# DUF1488 domain minibinder: interface notes

## The covered surface

The target is a DUF1488 domain-containing protein from Burkholderiales. The binder covers one face of a target helix, where small and greasy side chains form a stripe with charged residues along its edge. Loop segments flank that stripe, one near the start of the chain and one at its very end, and they add aromatic, basic and histidine side chains. The surface is therefore mostly nonpolar in the middle and charged at the rim.

Target sequence: MMAIHFPRRPGVYTINTTVAFPAQLNGFDVICEIAVEAPQDHFGASSASGPNLVAAFEANRAMIEVIAREKLPQRAPAGRCVLESADF

The binder is a 63-residue helical minibinder that meets the target with its second and third helices.

Starting design: MSYEERVEEILRSYERYLSPENFEATRRYALKFRGFLESKSDAELAKLIKLLIETVADEAASR

Folding the sequences together gives this model.
């Protein structure tokens, strides 16, 4: 059985051109990231600026977390859970 | 049955248990993210919409 939680901390724009948000899998910290293409393709971000990407992420966070929960078991062993446009 | 009809059937079963705001937010998310959800079986779609309902409600409660 897997216990997955998403702490309520703000998303952070990263040097990898992603928005990062924390997750926990069975008590272990895992960093989730969403690639910049996904907010532009699916969430209505009009530009790739950090503030716009974080805002688009936060406005859609409920669904992003649902999808991340589906992907975490397979992706967390790599140390990061990266979501891309194709995941949505 | 169309994707929209599949979503509405599931949402109807929750309608009396959700605030209007959470109901509409869930519907909006399901329609916006059809690319992820449309290919799921009826059983998987129902499971994912239930999880979405719970997540939307948790967000609303933390305001």
């Amino acid at each position: 059985m897997m216990a997955i939680h998403f702490p309520r901390r703000p998303g952070v724009y990263t040097i990898n051109t992603t928005v990062a948000f924390p997750a926990q899998l069975n008590g272990f910290d895992v960093i989730c990231e969403i690639a910049v293409e996904a907010p532009q393709d699916h969430f209505g971000a009009s530009s790739a600026s950090g503030p716009n990407l974080v805002a688009a992420f936060e406005a859609n966070r409920a669904m992003i977390e649902v999808i991340a929960r589906e992907k975490l078991p397979q992706r967390a062993p790599a140390g990061r859970c990266v979501l891309e446009s194709a995941d949505f | 049955m169309s994707y929209e009809e599949r979503v509405e059937e599931i949402l109807r079963s929750y309608e009396r248990y959700l605030s209007p705001e959470n109901f509409e937010a869930t519907r909006r998310y399901a329609l916006k993210f059809r690319g992820f959800l449309e290919s799921k079986s009826d059983a998987e779609l129902a499971k994912l919409i239930k999880l979405l309902i719970e997540t939307v409600a948790d967000e609303a409660a933390s305001r």

On the target, the stripe is A59, A62, M63, V66 and I67, with N60, E65, R69 and E70 around it. The loops bring I4, H5, F6 and R8 from one side and F88 from the other, and F43 also lay within reach of the starting binder.

In the starting design, binder helix 2 supplied Y29, K32, F33, F36 and L37, while helix 3 supplied E44, L48, L51, L52, T55 and E59. Mutations were tried one after another, each on the working design, meaning the best one so far. The structures and the changes in binding alike were judged by a computer model from the predicted interface; nothing was measured at the bench.

## Around F43, N60 and A62

Step 1 was K32V, in binder helix 2. Predicted affinity was far lower, so K32 stayed. The lysine had rested against F43 of the target and hydrogen-bonded to N60. With valine there, the model could not settle on a reliable placement against the target. A likely reason is that valine is shorter and has no polar group with which to replace the bond to N60.

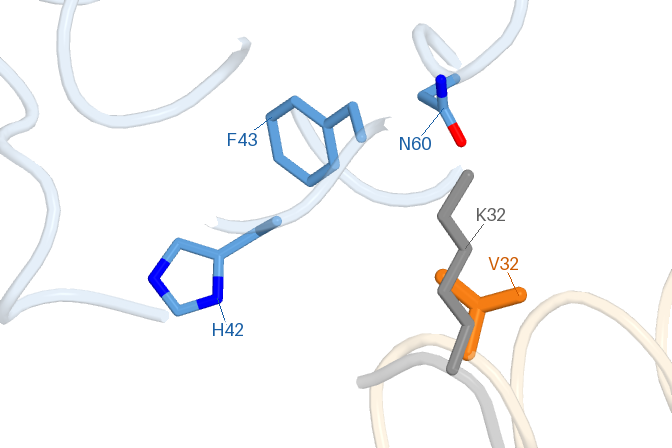
Close-up of K32V, with the old side chain in gray, the new one in orange and target residues H42, F43 and N60 in blue. Here and below, any dashes link polar atoms that lie close in one sampled model; the text counts only contacts that most of the models share.

Step 2 was E59P, in binder helix 3. It came out far behind in the prediction, and the working design was left unchanged. The E59 side chain had hydrogen-bonded to the backbone of target A62 and lain against that residue. The proline variant had no dependable modelled interface. Proline cannot make that side-chain bond and is also a poor fit inside a helix, so either effect, or both, may account for the loss.

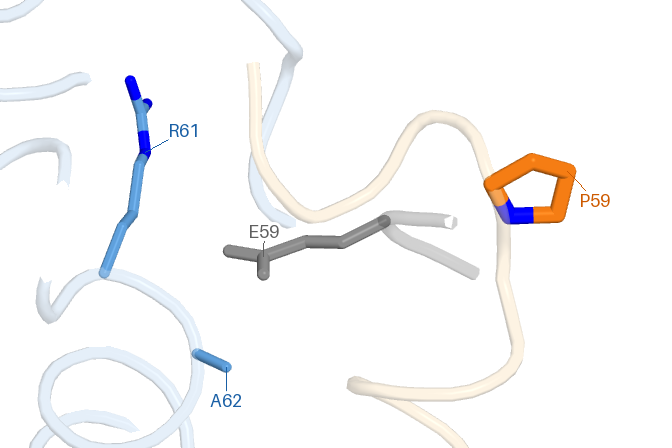
Close-up of E59P, laid onto the earlier design's pose, with target residues R61 and A62.

Step 3 was F33V, back in helix 2. The modelled interaction got much weaker, and F33 was kept. The phenylalanine had touched four target residues, F43, N60, M63 and F88, linking the helix stripe to the end of the chain. For valine the model offered no trustworthy arrangement. The smaller, non-aromatic side chain probably leaves too much of this nonpolar surface unfilled.

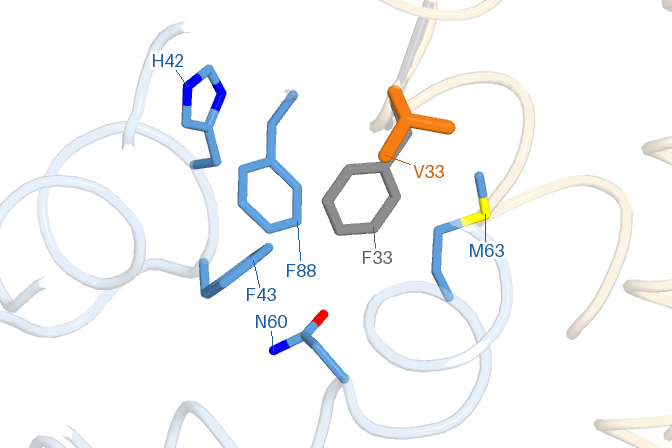
Close-up of F33V, laid onto the earlier design's pose, with target residues H42, F43, N60, M63 and F88.

## From R8 along the helix to E70

Step 4 was D58S, in helix 3. Predicted affinity was lower, a plain drop rather than a large one, and the aspartate remained. D58 only grazed R8 of the target, and so did the serine that replaced it. The contacts hardly changed, then, and explain little. One tentative reading is that serine gives up a negative charge near a positively charged arginine.

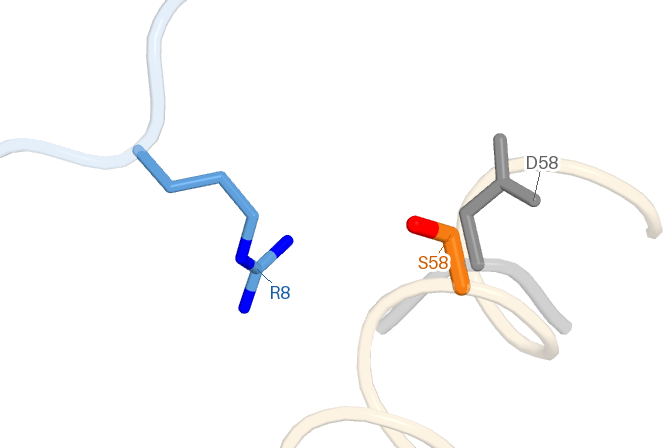
Close-up of D58S, with target residue R8.

Step 5 was L52Q, also in helix 3. The variant came out behind in the prediction, again by a clear but not large margin, and L52 was retained. The leucine had been in contact with A62, M63 and V66, three nonpolar residues of the target helix; glutamine kept only V66. The binder also shifted in the model. Y29 lost its hydrogen bond to the backbone of A59 and its contact with N60 but reached V66, while K32 exchanged its bond to N60 for one to the backbone of A59. L51 gained contact with E70. These gains did not make up for the change, perhaps because a polar side chain is a poor match for the greasy stripe.

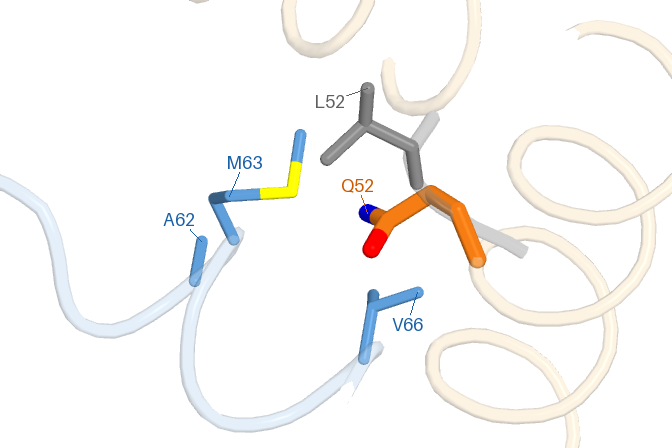
Close-up of L52Q, with target residues A62, M63 and V66.

Step 6 was L48F, one turn earlier in helix 3. The modelled interaction got much stronger, and the mutation was carried forward. L48 had touched only E70 of the target, whereas F48 reached V66 and I67 as well. The pose moved too: F33 picked up A62, E54 came against R69, and K32 hydrogen-bonded to the backbone of A59. In exchange, Y29 lost its bond to the A59 backbone and its contacts with N60 and M63. The larger aromatic ring probably helps by covering more of the nonpolar surface at V66 and I67, though the shift of the whole binder may contribute.

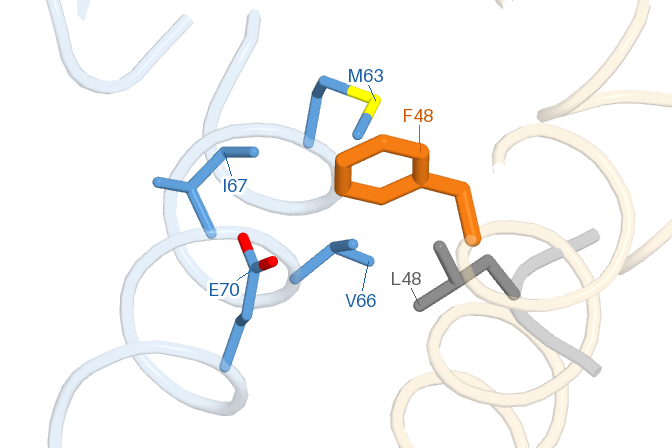
Close-up of L48F, with target residues M63, V66, I67 and E70.

Step 7 was E44F, near the start of helix 3. Predicted affinity was far higher, and F44 joined F48 in the working design. The contacts do not account for a gain of this size. E44 had no lasting contact with the target by then, and F44 made only a faint one with I67. Meanwhile F36 lost I67, F48 lost E70 and T55 lost A62. In the starting design E44 had sat near the like-charged E70, so removing a negative charge from this end of the interface may have helped, but that is only a possibility.

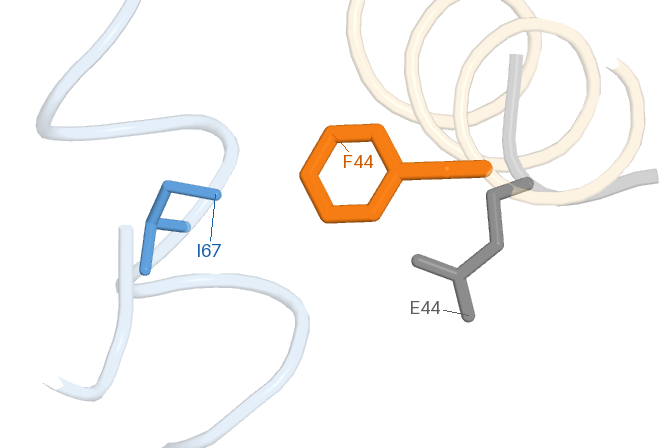
Close-up of E44F, with target residue I67.

## The stripe from N60 to E70

Step 8 was Y29E, in helix 2. It fell far behind in the prediction, and the tyrosine stayed. In the working design Y29 lay against A62, a small nonpolar residue of the target. No credible position emerged for the glutamate. A charged side chain has little to offer an alanine, and the tyrosine's aromatic surface is lost, which is probably part of the cause.

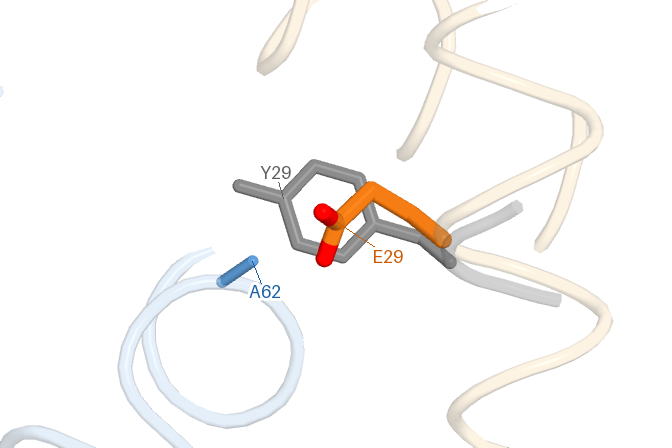
Close-up of Y29E, with target residue A62.

Step 9 was L51M, in helix 3. The modelled interaction became much weaker, so L51 was kept. This result is hard to read from the contacts. Both leucine and methionine touched V66, R69 and E70 of the target, and the methionine variant even gained a salt bridge between binder E54 and target R69. Nothing in the listed interactions explains the large loss.

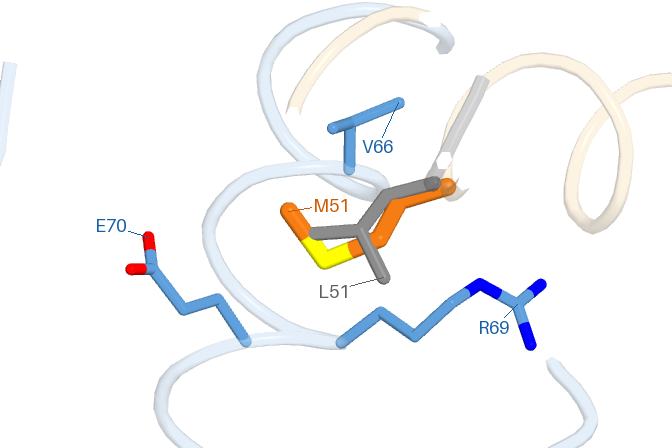
Close-up of L51M, with target residues V66, R69 and E70.

Step 10 was F33V, the same mutation as in step 3 but now in a binder carrying F44 and F48. Predicted affinity was again far lower, and F33 was retained. Its surroundings had changed: the ring now touched N60, A62 and M63 and no longer met F43 or F88. Valine once more left the model without a firm interface. As before, the loss of a large aromatic side chain from a mostly nonpolar site is the simplest explanation.

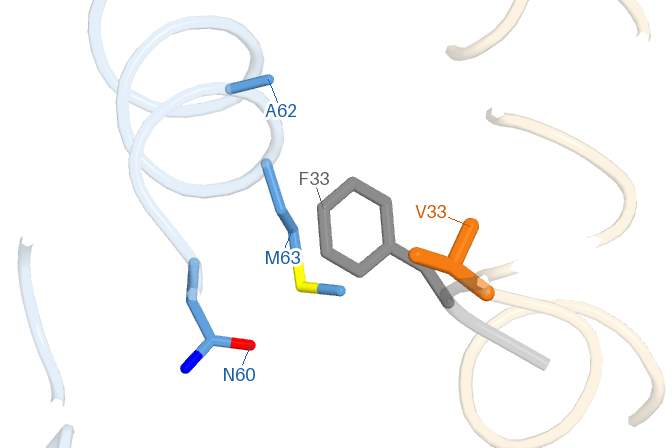
Close-up of F33V at its second trial, with target residues N60, A62 and M63.

## The H5, F6 and R69 corner

Step 11 was D58E, in helix 3. It came out far behind in the prediction, and D58 was kept. The aspartate was by now much busier than in the starting design. It hydrogen-bonded to H5 and to the backbone of F6, lay against H5, and formed a salt bridge with R69, all on the target. Glutamate held on to most of this but lost the hydrogen bond to H5. Around it, E54 gained a salt bridge with R69 and T55 exchanged its hydrogen bond to R69 for contact with A62. The charge is the same in both residues, so the extra length of glutamate may be what suits this corner badly.

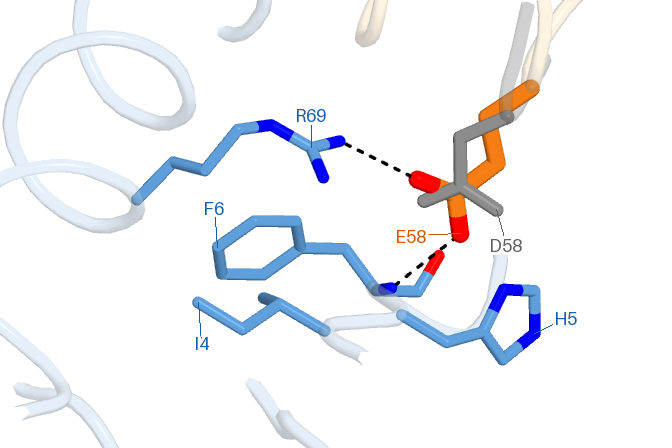
Close-up of D58E, with target residues I4, H5, F6 and R69.

Step 12 was D58N, at the same position. The modelled interaction got far weaker, and the working design did not change. Asparagine is close to aspartate in size but carries no charge, so it cannot form the salt bridge with R69. The model gave no secure placement for it. Losing the negative charge beside an arginine is a plausible reason.

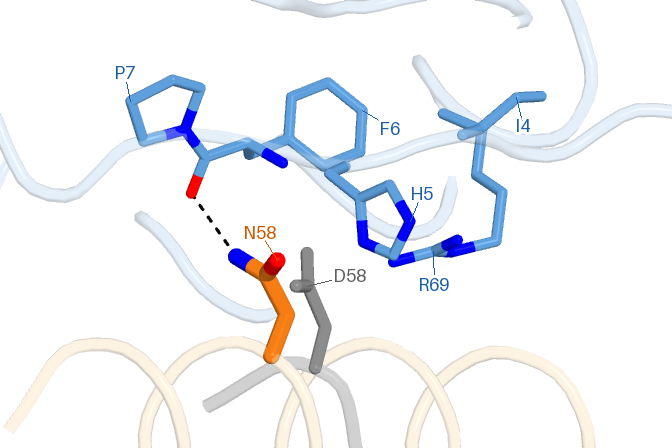
Close-up of D58N, with target residues I4, H5, F6, P7 and R69.

## Between M63, E70 and F88

Step 13 was F36Q, in helix 2. Predicted affinity was much lower, and the phenylalanine stayed. F36 had rested on M63 and F88 of the target. Glutamine kept M63 and touched F43, but lost F88. A polar, non-aromatic side chain is likely a weaker partner for this greasy pair.

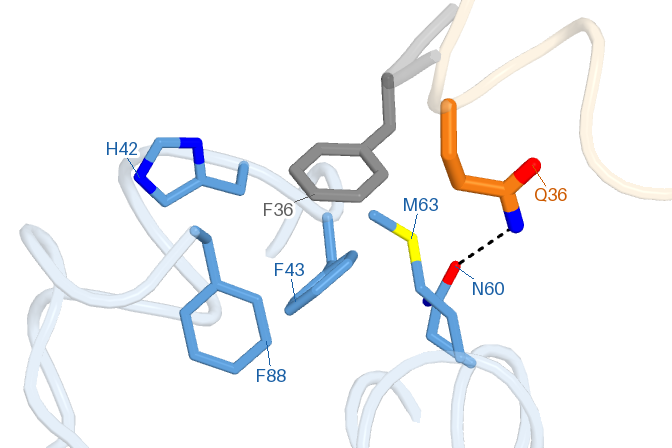
Close-up of F36Q, with target residues H42, F43, N60, M63 and F88.

Step 14 was L51D, in helix 3. The variant came out far behind in the prediction, leaving L51 in place. Aspartate still touched V66 and R69 but lost E70. Nearby, binder K47 lost its salt bridge with E70, and D58 lost its hydrogen bond to the backbone of F6. Putting a negative charge beside nonpolar V66 and acidic E70 probably hurts, even with R69 close by.

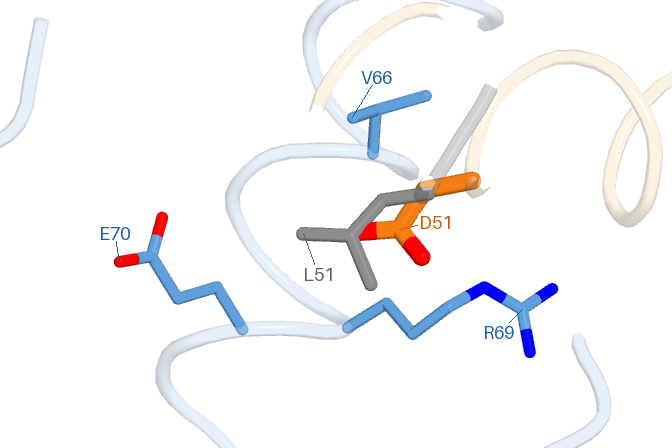
Close-up of L51D, with target residues V66, R69 and E70.

Step 15 was F36D, a second mutation at position 36. The modelled interaction got much weaker, and F36 was kept again. Here the model reached no convincing interface at all. A short, charged side chain offers M63 and F88 even less nonpolar surface than glutamine did, which fits the loss.

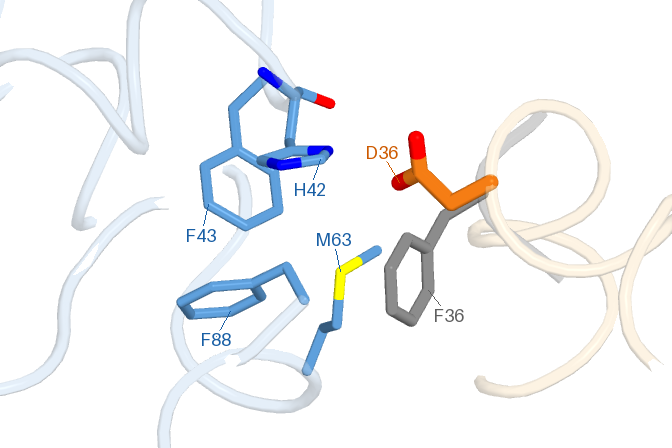
Close-up of F36D, laid onto the earlier design's pose, with target residues H42, F43, M63 and F88.

Step 16 was K40L, in the loop between helices 2 and 3. Predicted affinity dropped far below that of the working design, and K40 remained. The lysine had only brushed F88 of the target, so there was little contact to lose. Leucine might seem a natural neighbor for a phenylalanine, yet its modelled position was not reliable. The contacts do not show why.

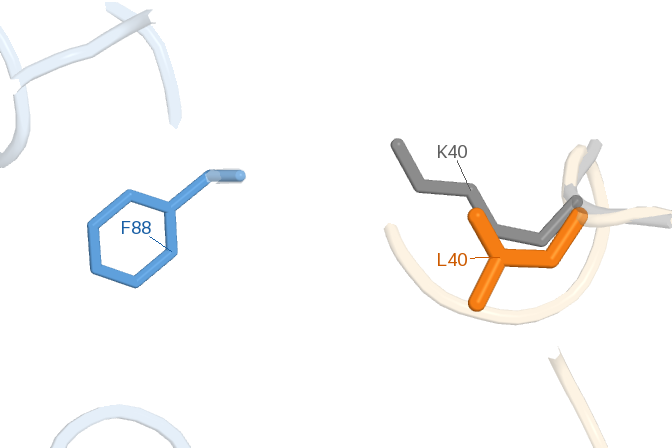
Close-up of K40L, laid onto the earlier design's pose, with target residue F88.

## The final design

The overall best is the starting design with two mutations, L48F and E44F, and its predicted affinity is far higher than that of the start.

Final design: MSYEERVEEILRSYERYLSPENFEATRRYALKFRGFLESKSDAFLAKFIKLLIETVADEAASR

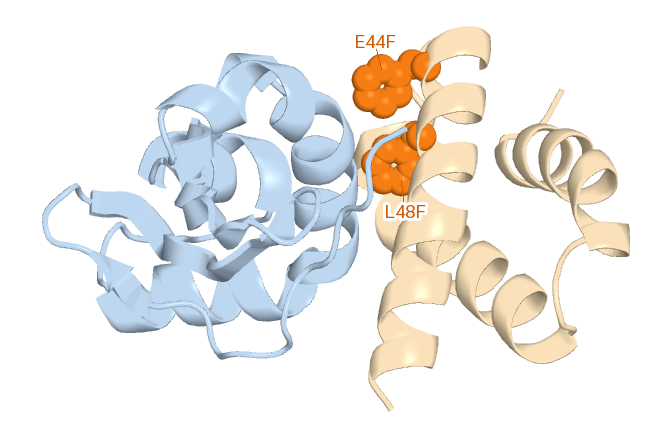
The whole final complex, with the target in pale blue, the binder in pale orange and the side chains that differ from the start as orange spheres.

## What this target wants from a binder

The predictions favor large nonpolar side chains over the target's helix stripe. F33 and F36 should stay aromatic: valine failed twice at 33, and both glutamine and aspartate lost heavily at 36. Phenylalanine at 48 is favored over leucine, with V66 and I67 as its main nonpolar partners. Leucine is preferred at 52, where glutamine was the only alternative tried. It is also preferred at 51, although the penalty for methionine there remains unexplained. Tyrosine at 29 is favored over glutamate.

The rim asks for more specific chemistry. Position 58 favors aspartate, which combines a negative charge for R69 with a length that suits H5; serine, asparagine and glutamate all came out behind. Lysine is favored at 32, where it can hydrogen-bond to the target, and at 40, for reasons the contacts leave open. At 44, phenylalanine is favored over glutamate, also without a clear contact to explain it.

The main things to avoid are acidic or polar side chains over M63, V66 and F88, smaller replacements for F33, and proline at position 59 in helix 3.